# Side-chain changes in a minibinder against a clostridial VOC family protein

The target was a VOC family protein from Clostridia.

Target sequence: MPNFIRGIAHTAYVVSDMKAALEFYEGALGFEKAFELSDDRGNPWIVYLGVGDDQFIELFYSAPGSEKAKGQIGANHLCLLTDNIEAAARHLRDGGYPLDAEISRGKDGNLQCWTHDPDGNRIEIMQLGEDSLQMKFIKSKKS

Starting sequence of the 65-residue minibinder: GMDFQETQAQFPTPVKQNLFDSAIFLAVDVALDPEANIRTFAKTNKFSDAEEELILRYYRENYEQ

Here is the predicted structure of the unmutated complex.
């Protein structure tokens, strides 16, 4: 039987105060900052923290000047890892779960597509790219 | 631009309110063609024409400057 999902790649949260979040995740929990991404305007966007050997936590900056109650603060999505995103996408479609966003390559170098569970909880399906920022970090931790 | 929580509350169910959040997130952070993604998302997830227009209006007023 084909294995369409082999693990959790990451979880993601929007935080109201990145300094306070990093004091908790890096400082208190001991996770390591792996890299950061900027948006198309060059503004800070996402901080990636390494967890274990090959998992991550993503922390998104909230919009500058936005109120805490904009509905963006909190859990953002779950990302599930696949070795074959085309097969995973086909499996979802065949099961009656059309994609919310079709397969594309993200700025971190991975292939991604998006769906949701029956309650609208946002889910990313990701295939790790050999030249992705995650792979570069993982390789940098080995020897 | 339009207020997120006031707009979200206009959708008739908690699931559609969550999906409104996702429609905007994907349009802003993922899609190469944001409005096309919103239109396809809304039709796939059975938003009414009025609901689809509300998502598009929110996107335009907050992200198309």
């Amino acid at each position: 039987m084909p294995n369409f999902i082999r693990g959790i790649a990451h979880t993601a949260y929007v935080v109201s105060d990145m300094k306070a979040a990093l004091e908790f995740y890096e400082g208190a929990l001991g996770f390591e900052k792996a890299f950061e991404l900027s948006d198309d305007r060059g503004n800070p966007w996402i901080v990636y923290l390494g967890v274990g050997d090959d998992q991550f936590i993503e922390l998104f900056y909230s919009a500058p000047g936005s109120e805490k109650a904009k509905g963006q603060i909190g859990a953002n999505h779950l990302c599930l890892l696949t070795d074959n995103i085309e097969a995973a996408a086909r499996h979802l479609r065949d099961g009656g779960y059309p994609l919310d966003a079709e397969i594309s390559r993200g700025k971190d170098g991975n292939l991604q597509c998006w769906t949701h569970d029956p309650d609208g909880n946002r889910i990313e399906i990701m295939q790790l790219g050999e030249d992705s920022l995650q792979m570069k970090f993982i390789k940098s931790k080995k020897s | 631009g339009m207020d997120f929580q006031e707009t979200q509350a206009q959708f008739p169910t908690p699931v559609k309110q969550n999906l409104f959040d996702s429609a905007i997130f994907l349009a802003v952070d993922v899609a190469l063609d944001p409005e096309a993604n919103i239109r396809t998302f809304a039709k796939t997830n059975k938003f009414s024409d009025a609901e689809e227009e509300l998502i598009l209006r929110y996107y335009r007023e907050n992200y198309e400057q």

All structures and effects on binding described here were predicted by computation, and none was measured in a laboratory.

## 1. L26P

L26P was evaluated for its effect on binding, and the prediction was strongly unfavorable. In the parent sequence, L26 on binder helix 2 rested against D100, A101 and W114 of the target; with proline there, the binder could not be placed with confidence. Proline lacks the backbone amide hydrogen that a helix relies on, so it probably distorted helix 2 as well as removing a hydrophobic contact.

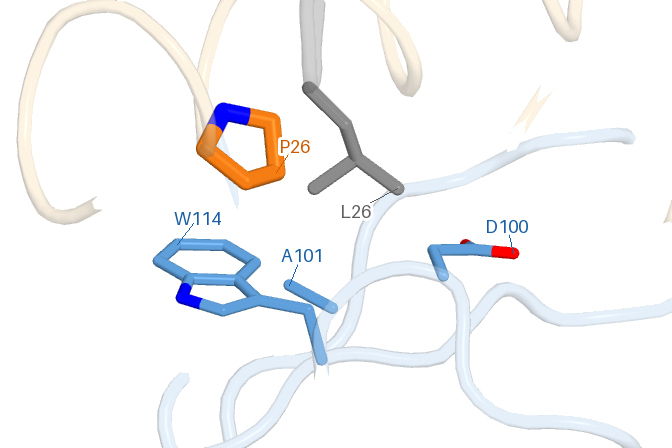
L26P beside target D100, A101 and W114, with the old side chain in gray, the new one in orange and the target residues in blue. Here and below, any dashes link polar atoms that lie close in one sampled model; the text counts only contacts that most of the models share.

## 2. V15R

With V15R in place, the binder was predicted to fall far short of the parent sequence. V15, on helix 2, had lain against target D119, whereas the arginine design had no reliable binding position. Although a neighboring aspartate might seem to invite a positive charge, the result suggested that this site suited a compact side chain better.

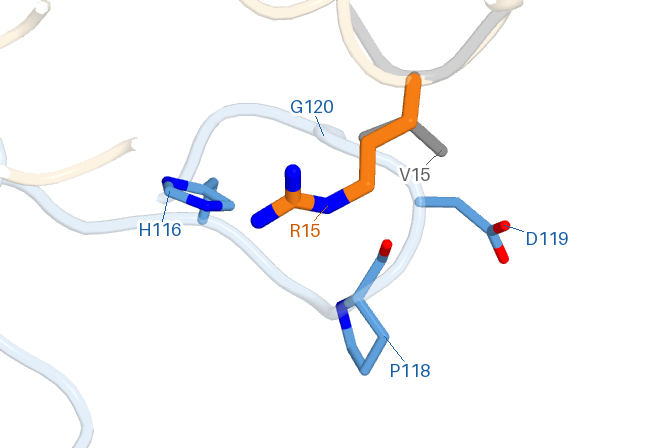
V15R, laid onto the pose of the parent sequence, with target H116, P118, D119 and G120.

## 3. Q8K

The sequence containing Q8K was predicted to bind the target more tightly. Neither glutamine nor lysine at this helix 1 position made a lasting target contact, although binder F4 gained one with target Q72. The benefit may have been indirect, since contacts at the changed position did not explain it. This design became the parent sequence.

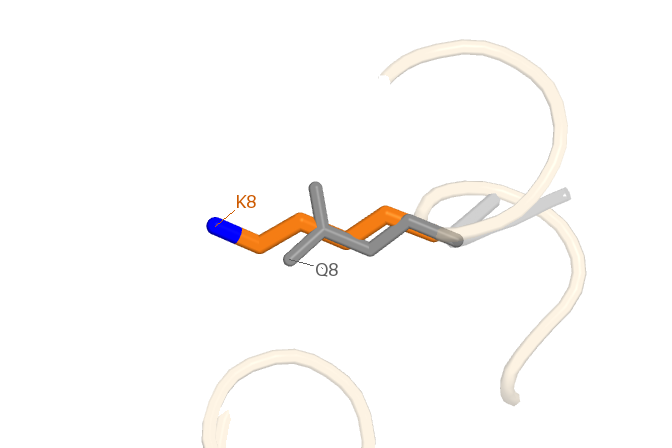
Q8K, with no target residue near enough to be drawn.

## 4. D29N+T44R

After D29N+T44R, the binder showed a gain in computed affinity over the parent sequence. On helix 2, N29 kept the hydrogen bond and packing that aspartate had made with target W45. On helix 3, R44 retained threonine's contact with target P98 and added a hydrogen bond to the backbone of target L99 and a salt bridge with target E102. Arginine's reach and charge offered a plausible explanation, but neither change was tested alone. Both were carried forward in the new parent sequence.

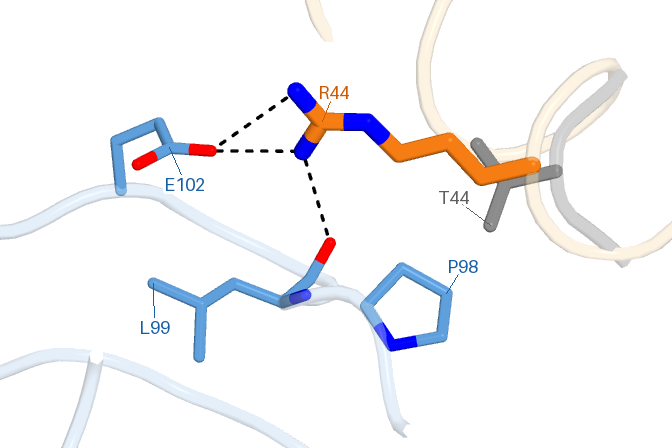
T44R with target P98, L99 and E102.

## 5. L26H+N37Q

The predicted effect of L26H+N37Q on binding was unfavorable. H26 still met target W114 but exchanged leucine's contacts with D100 and A101 for one with R122. On helix 3, Q37 preserved asparagine's hydrogen bond to the backbone of target D100. Elsewhere, binder L19 lost target G120 and binder R44 lost target P98. A polar ring may have fitted the leucine site poorly, although this design alone could not separate the two changes.

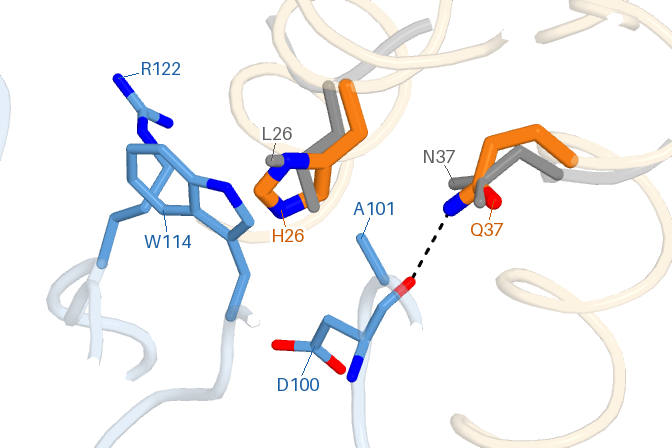
L26H+N37Q with target D100, A101, W114 and R122.

## 6. A36E

With A36E in place, the binder appeared to match the parent sequence in predicted binding. Neither residue at this helix 3 position engaged the target steadily, so the added charge presumably had no partner there. The change was not retained.

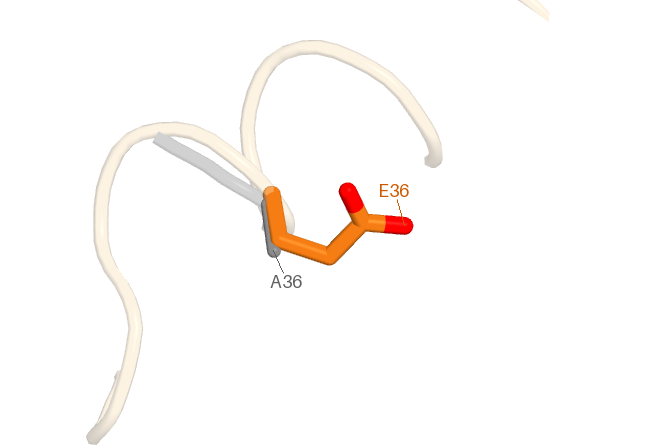
A36E, with no target residue within drawing distance.

## 7. L19V

The sequence containing L19V was modelled as binding far more loosely than the parent sequence. L19, on helix 2, had touched both H116 and G120 of the target, but valine reached only H116, and binder L26 also lost target A101. Valine is shorter and branches closer to the backbone, so hydrophobicity without leucine's reach and shape seemed insufficient.

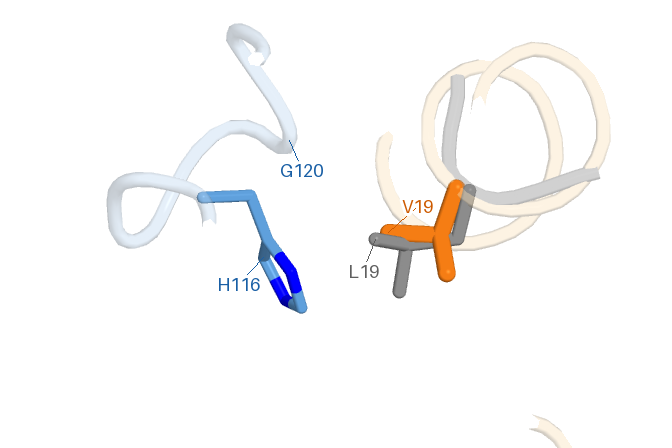
L19V with target H116 and G120.

## 8. S22Q+N29Q

After S22Q+N29Q, both on helix 2, the binder showed a large loss in predicted affinity. S22 had formed a hydrogen bond to target R122; Q22 kept it, pressed against that residue, and also bonded to target D100 and the backbone of target T115. Q29 engaged target W45 as asparagine had. Binder D21 gained a backbone hydrogen bond with target R122, while binder N45 lost its bond to target D100.

Additional hydrogen bonds therefore did not ensure a better design. Q22 may have crowded the interface and competed with N45, although a cost from the longer side chain at position 29 could not be excluded.

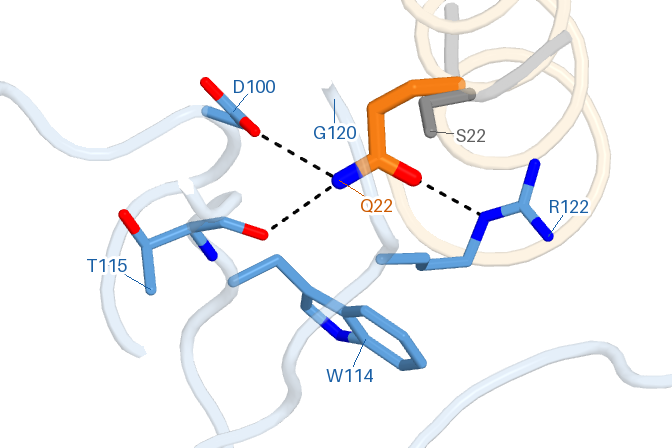
S22Q with target D100, W114, T115, G120 and R122.

## 9. Q5V+V30H

Q5V+V30H was assessed for its effect on binding, and the prediction was unfavorable. On helix 1, Q5 had no persistent target contact, and V5 only grazed target G71. On helix 2, H30 kept valine's packing against target W114 and added a hydrogen bond to target Q112. However, binder N37 lost its bond to the backbone of target D100, and binder R44 lost target P98. The larger histidine may have shifted helix 3, but the two changes were not separated.

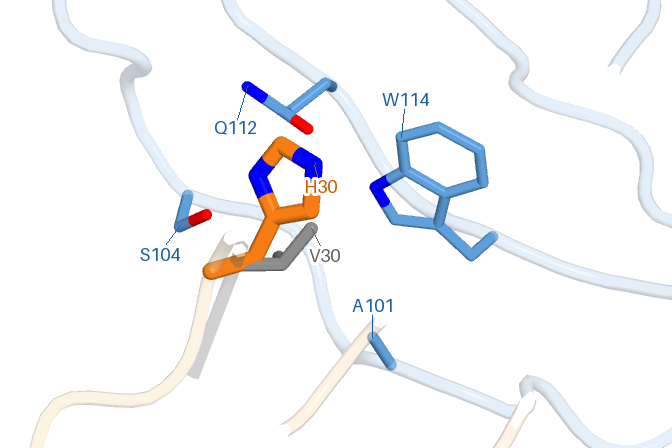
V30H with target A101, S104, Q112 and W114.

## 10. F25W

With F25W in place, the binder was predicted to perform about as well as the parent sequence. F25, on helix 2, sat against target F60, N76, W114 and R122, and tryptophan kept all of these while also reaching H77. Binder L26 meanwhile traded target A101 for R122. This broad site apparently accepted either aromatic ring without rewarding the larger one, and phenylalanine was kept.

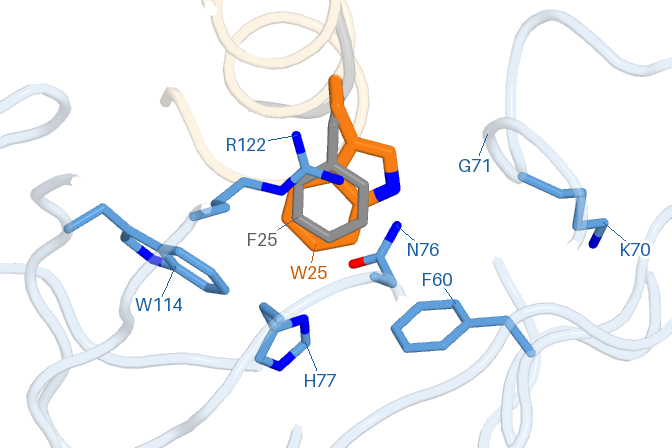
F25W with target residues including F60, N76, H77, W114 and R122.

## 11. N18Y+V28D

The sequence containing N18Y+V28D, both on helix 2, was expected to bind more loosely than the parent sequence. Y18 remained against target G120 but lacked asparagine's hydrogen bond to the backbone of target D119. D28 brushed target K68, where valine had made no steady contact, and binder D21 lost its salt bridge with target R122. The missing polar interactions plausibly accounted for the decline, which could not be assigned to either change alone.

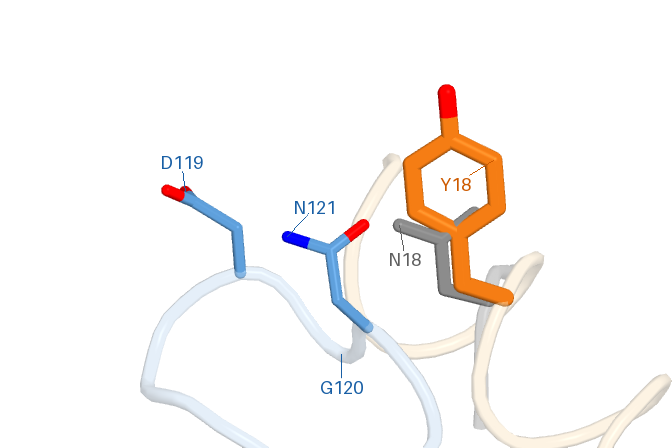
N18Y with target D119, G120 and N121.

## 12. L19R

After L19R, computed affinity fell far below that of the parent sequence. Leucine's packing against target H116 and G120 gave way to glancing contacts with H116, P118 and G120. Together with L19V, this suggested that the site required a closely fitting nonpolar group, which neither a shorter side chain nor a long, charged one supplied.

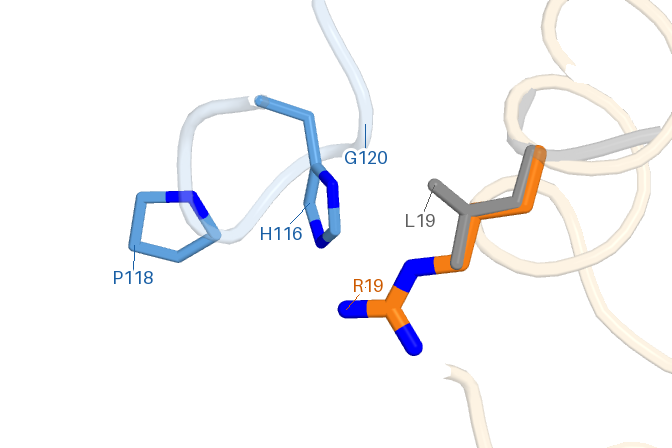
L19R with target H116, P118 and G120.

## 13. N29R

The modelled effect of N29R on binding was unfavorable. Arginine lay against target W45 and extended to target F60, but it gave up the hydrogen bond to W45 that aspartate, asparagine and glutamine had all made. The extra packing apparently did not compensate for that loss or for the added bulk and charge.

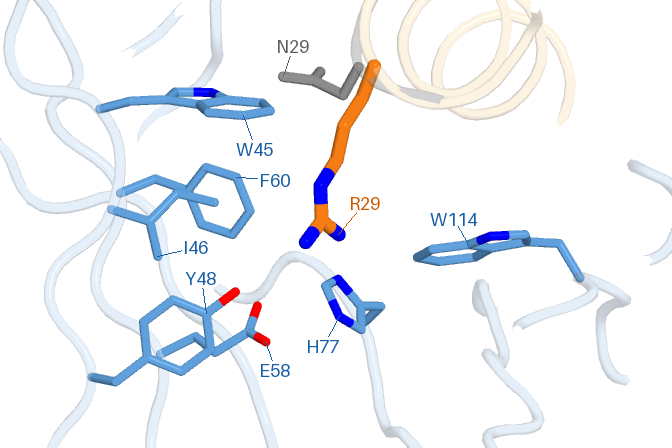
N29R with target residues including W45, Y48, E58 and F60.

## 14. F4T+R44K

With F4T+R44K in place, the binder was predicted to underperform the parent sequence. In this comparison, neither F4 nor T4 on helix 1 held a steady target contact. K44 reproduced arginine's interactions with target P98, the L99 backbone and E102. The only contact lost was the salt bridge between binder D21 and target R122, so contacts at the changed positions neither explained the result nor showed which change was responsible.

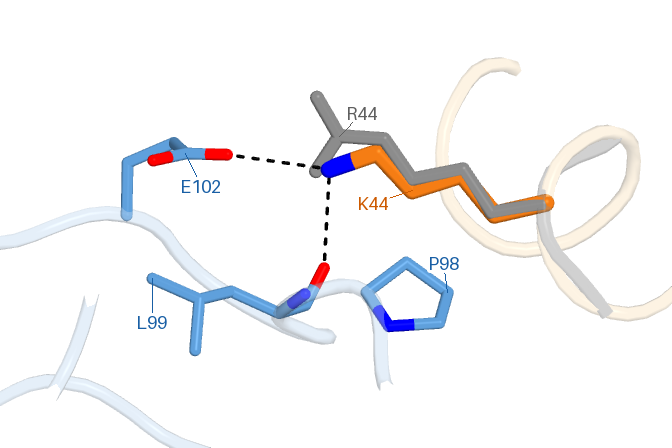
R44K with target P98, L99 and E102.

## 15. N37Q

The sequence containing N37Q alone was predicted to bind more tightly. Like asparagine, Q37 formed a hydrogen bond from helix 3 to the backbone of target D100, while binder R44 ceased to touch target P98. The longer side chain may have allowed better bond geometry, although no new contact accounted for the gain. Because design 5 had combined this change with L26H on the same background, its decline could now be traced to the histidine. The N37Q design became the parent sequence.

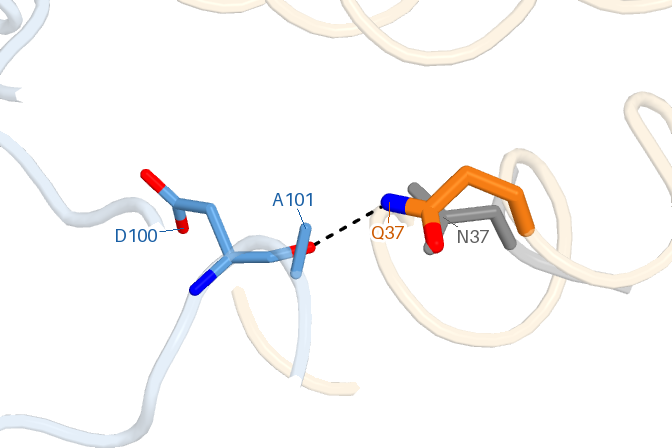
N37Q with target D100 and A101.

## 16. K16R

After K16R, predicted affinity remained about level with that of the parent sequence. Although position 16 lay on helix 2, neither lysine nor arginine contacted the target consistently, and the exchange preserved the positive charge. It was not adopted.

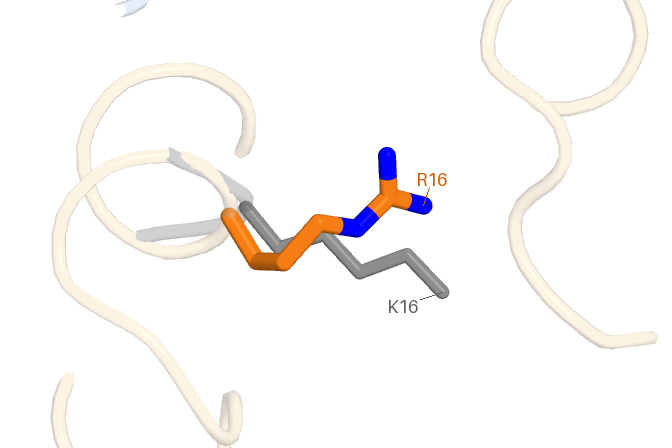
K16R, with no target residue close enough to be shown.

## The resulting binder and the preferences of the target

Design 15, carrying Q8K+D29N+N37Q+T44R, was the best overall. It was predicted to bind far better than the starting sequence, and its interface was modelled with confidence.

Final sequence: GMDFQETKAQFPTPVKQNLFDSAIFLAVNVALDPEAQIRTFAKRNKFSDAEEELILRYYRENYEQ

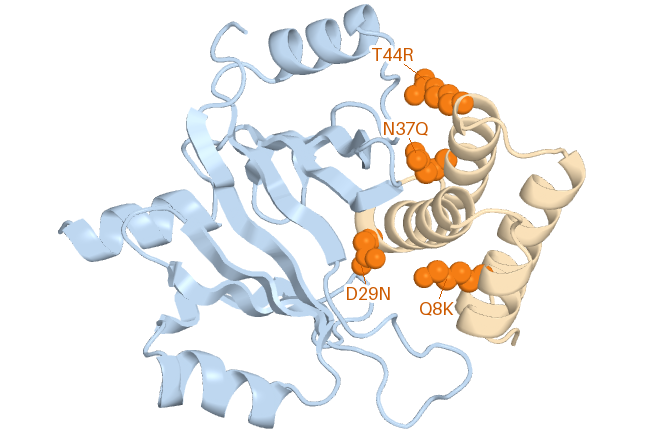
The whole final complex, with the target in pale blue, the binder in pale orange and the side chains that differ from the start as orange spheres.

The predictions favored an interface built on binder helix 2, with closely fitted nonpolar side chains. These were a compact V15 against target D119, L19 against target H116 and G120, an aromatic ring at position 25 against target F60, N76, W114 and R122, and L26 and V30 against target W114. Short polar residues lay between them: N18 bonded to the backbone of target D119, D21 and S22 engaged target R122, and N29 bonded to target W45.

On helix 3, the predictions favored long polar side chains directed at the target loop from L99 to E102. Glutamine was preferred to asparagine at position 37, where it joined binder F41 and N45 around target D100. R44, introduced together with N29, reached target L99 and E102. Helix 1 met target Q72 through F4 and Q5 in the final complex, and K8 was favored without a steady contact of its own.

The predictions argued most strongly against proline at position 26, arginine at 15 or 19, valine at 19, and the paired glutamines at 22 and 29. Histidine at 26 and arginine at 29 were also disfavored. No design that enlarged a helix 2 side chain improved predicted binding, even when it added contacts, so the favored approach was to preserve the fit of that helix and refine the positions around it.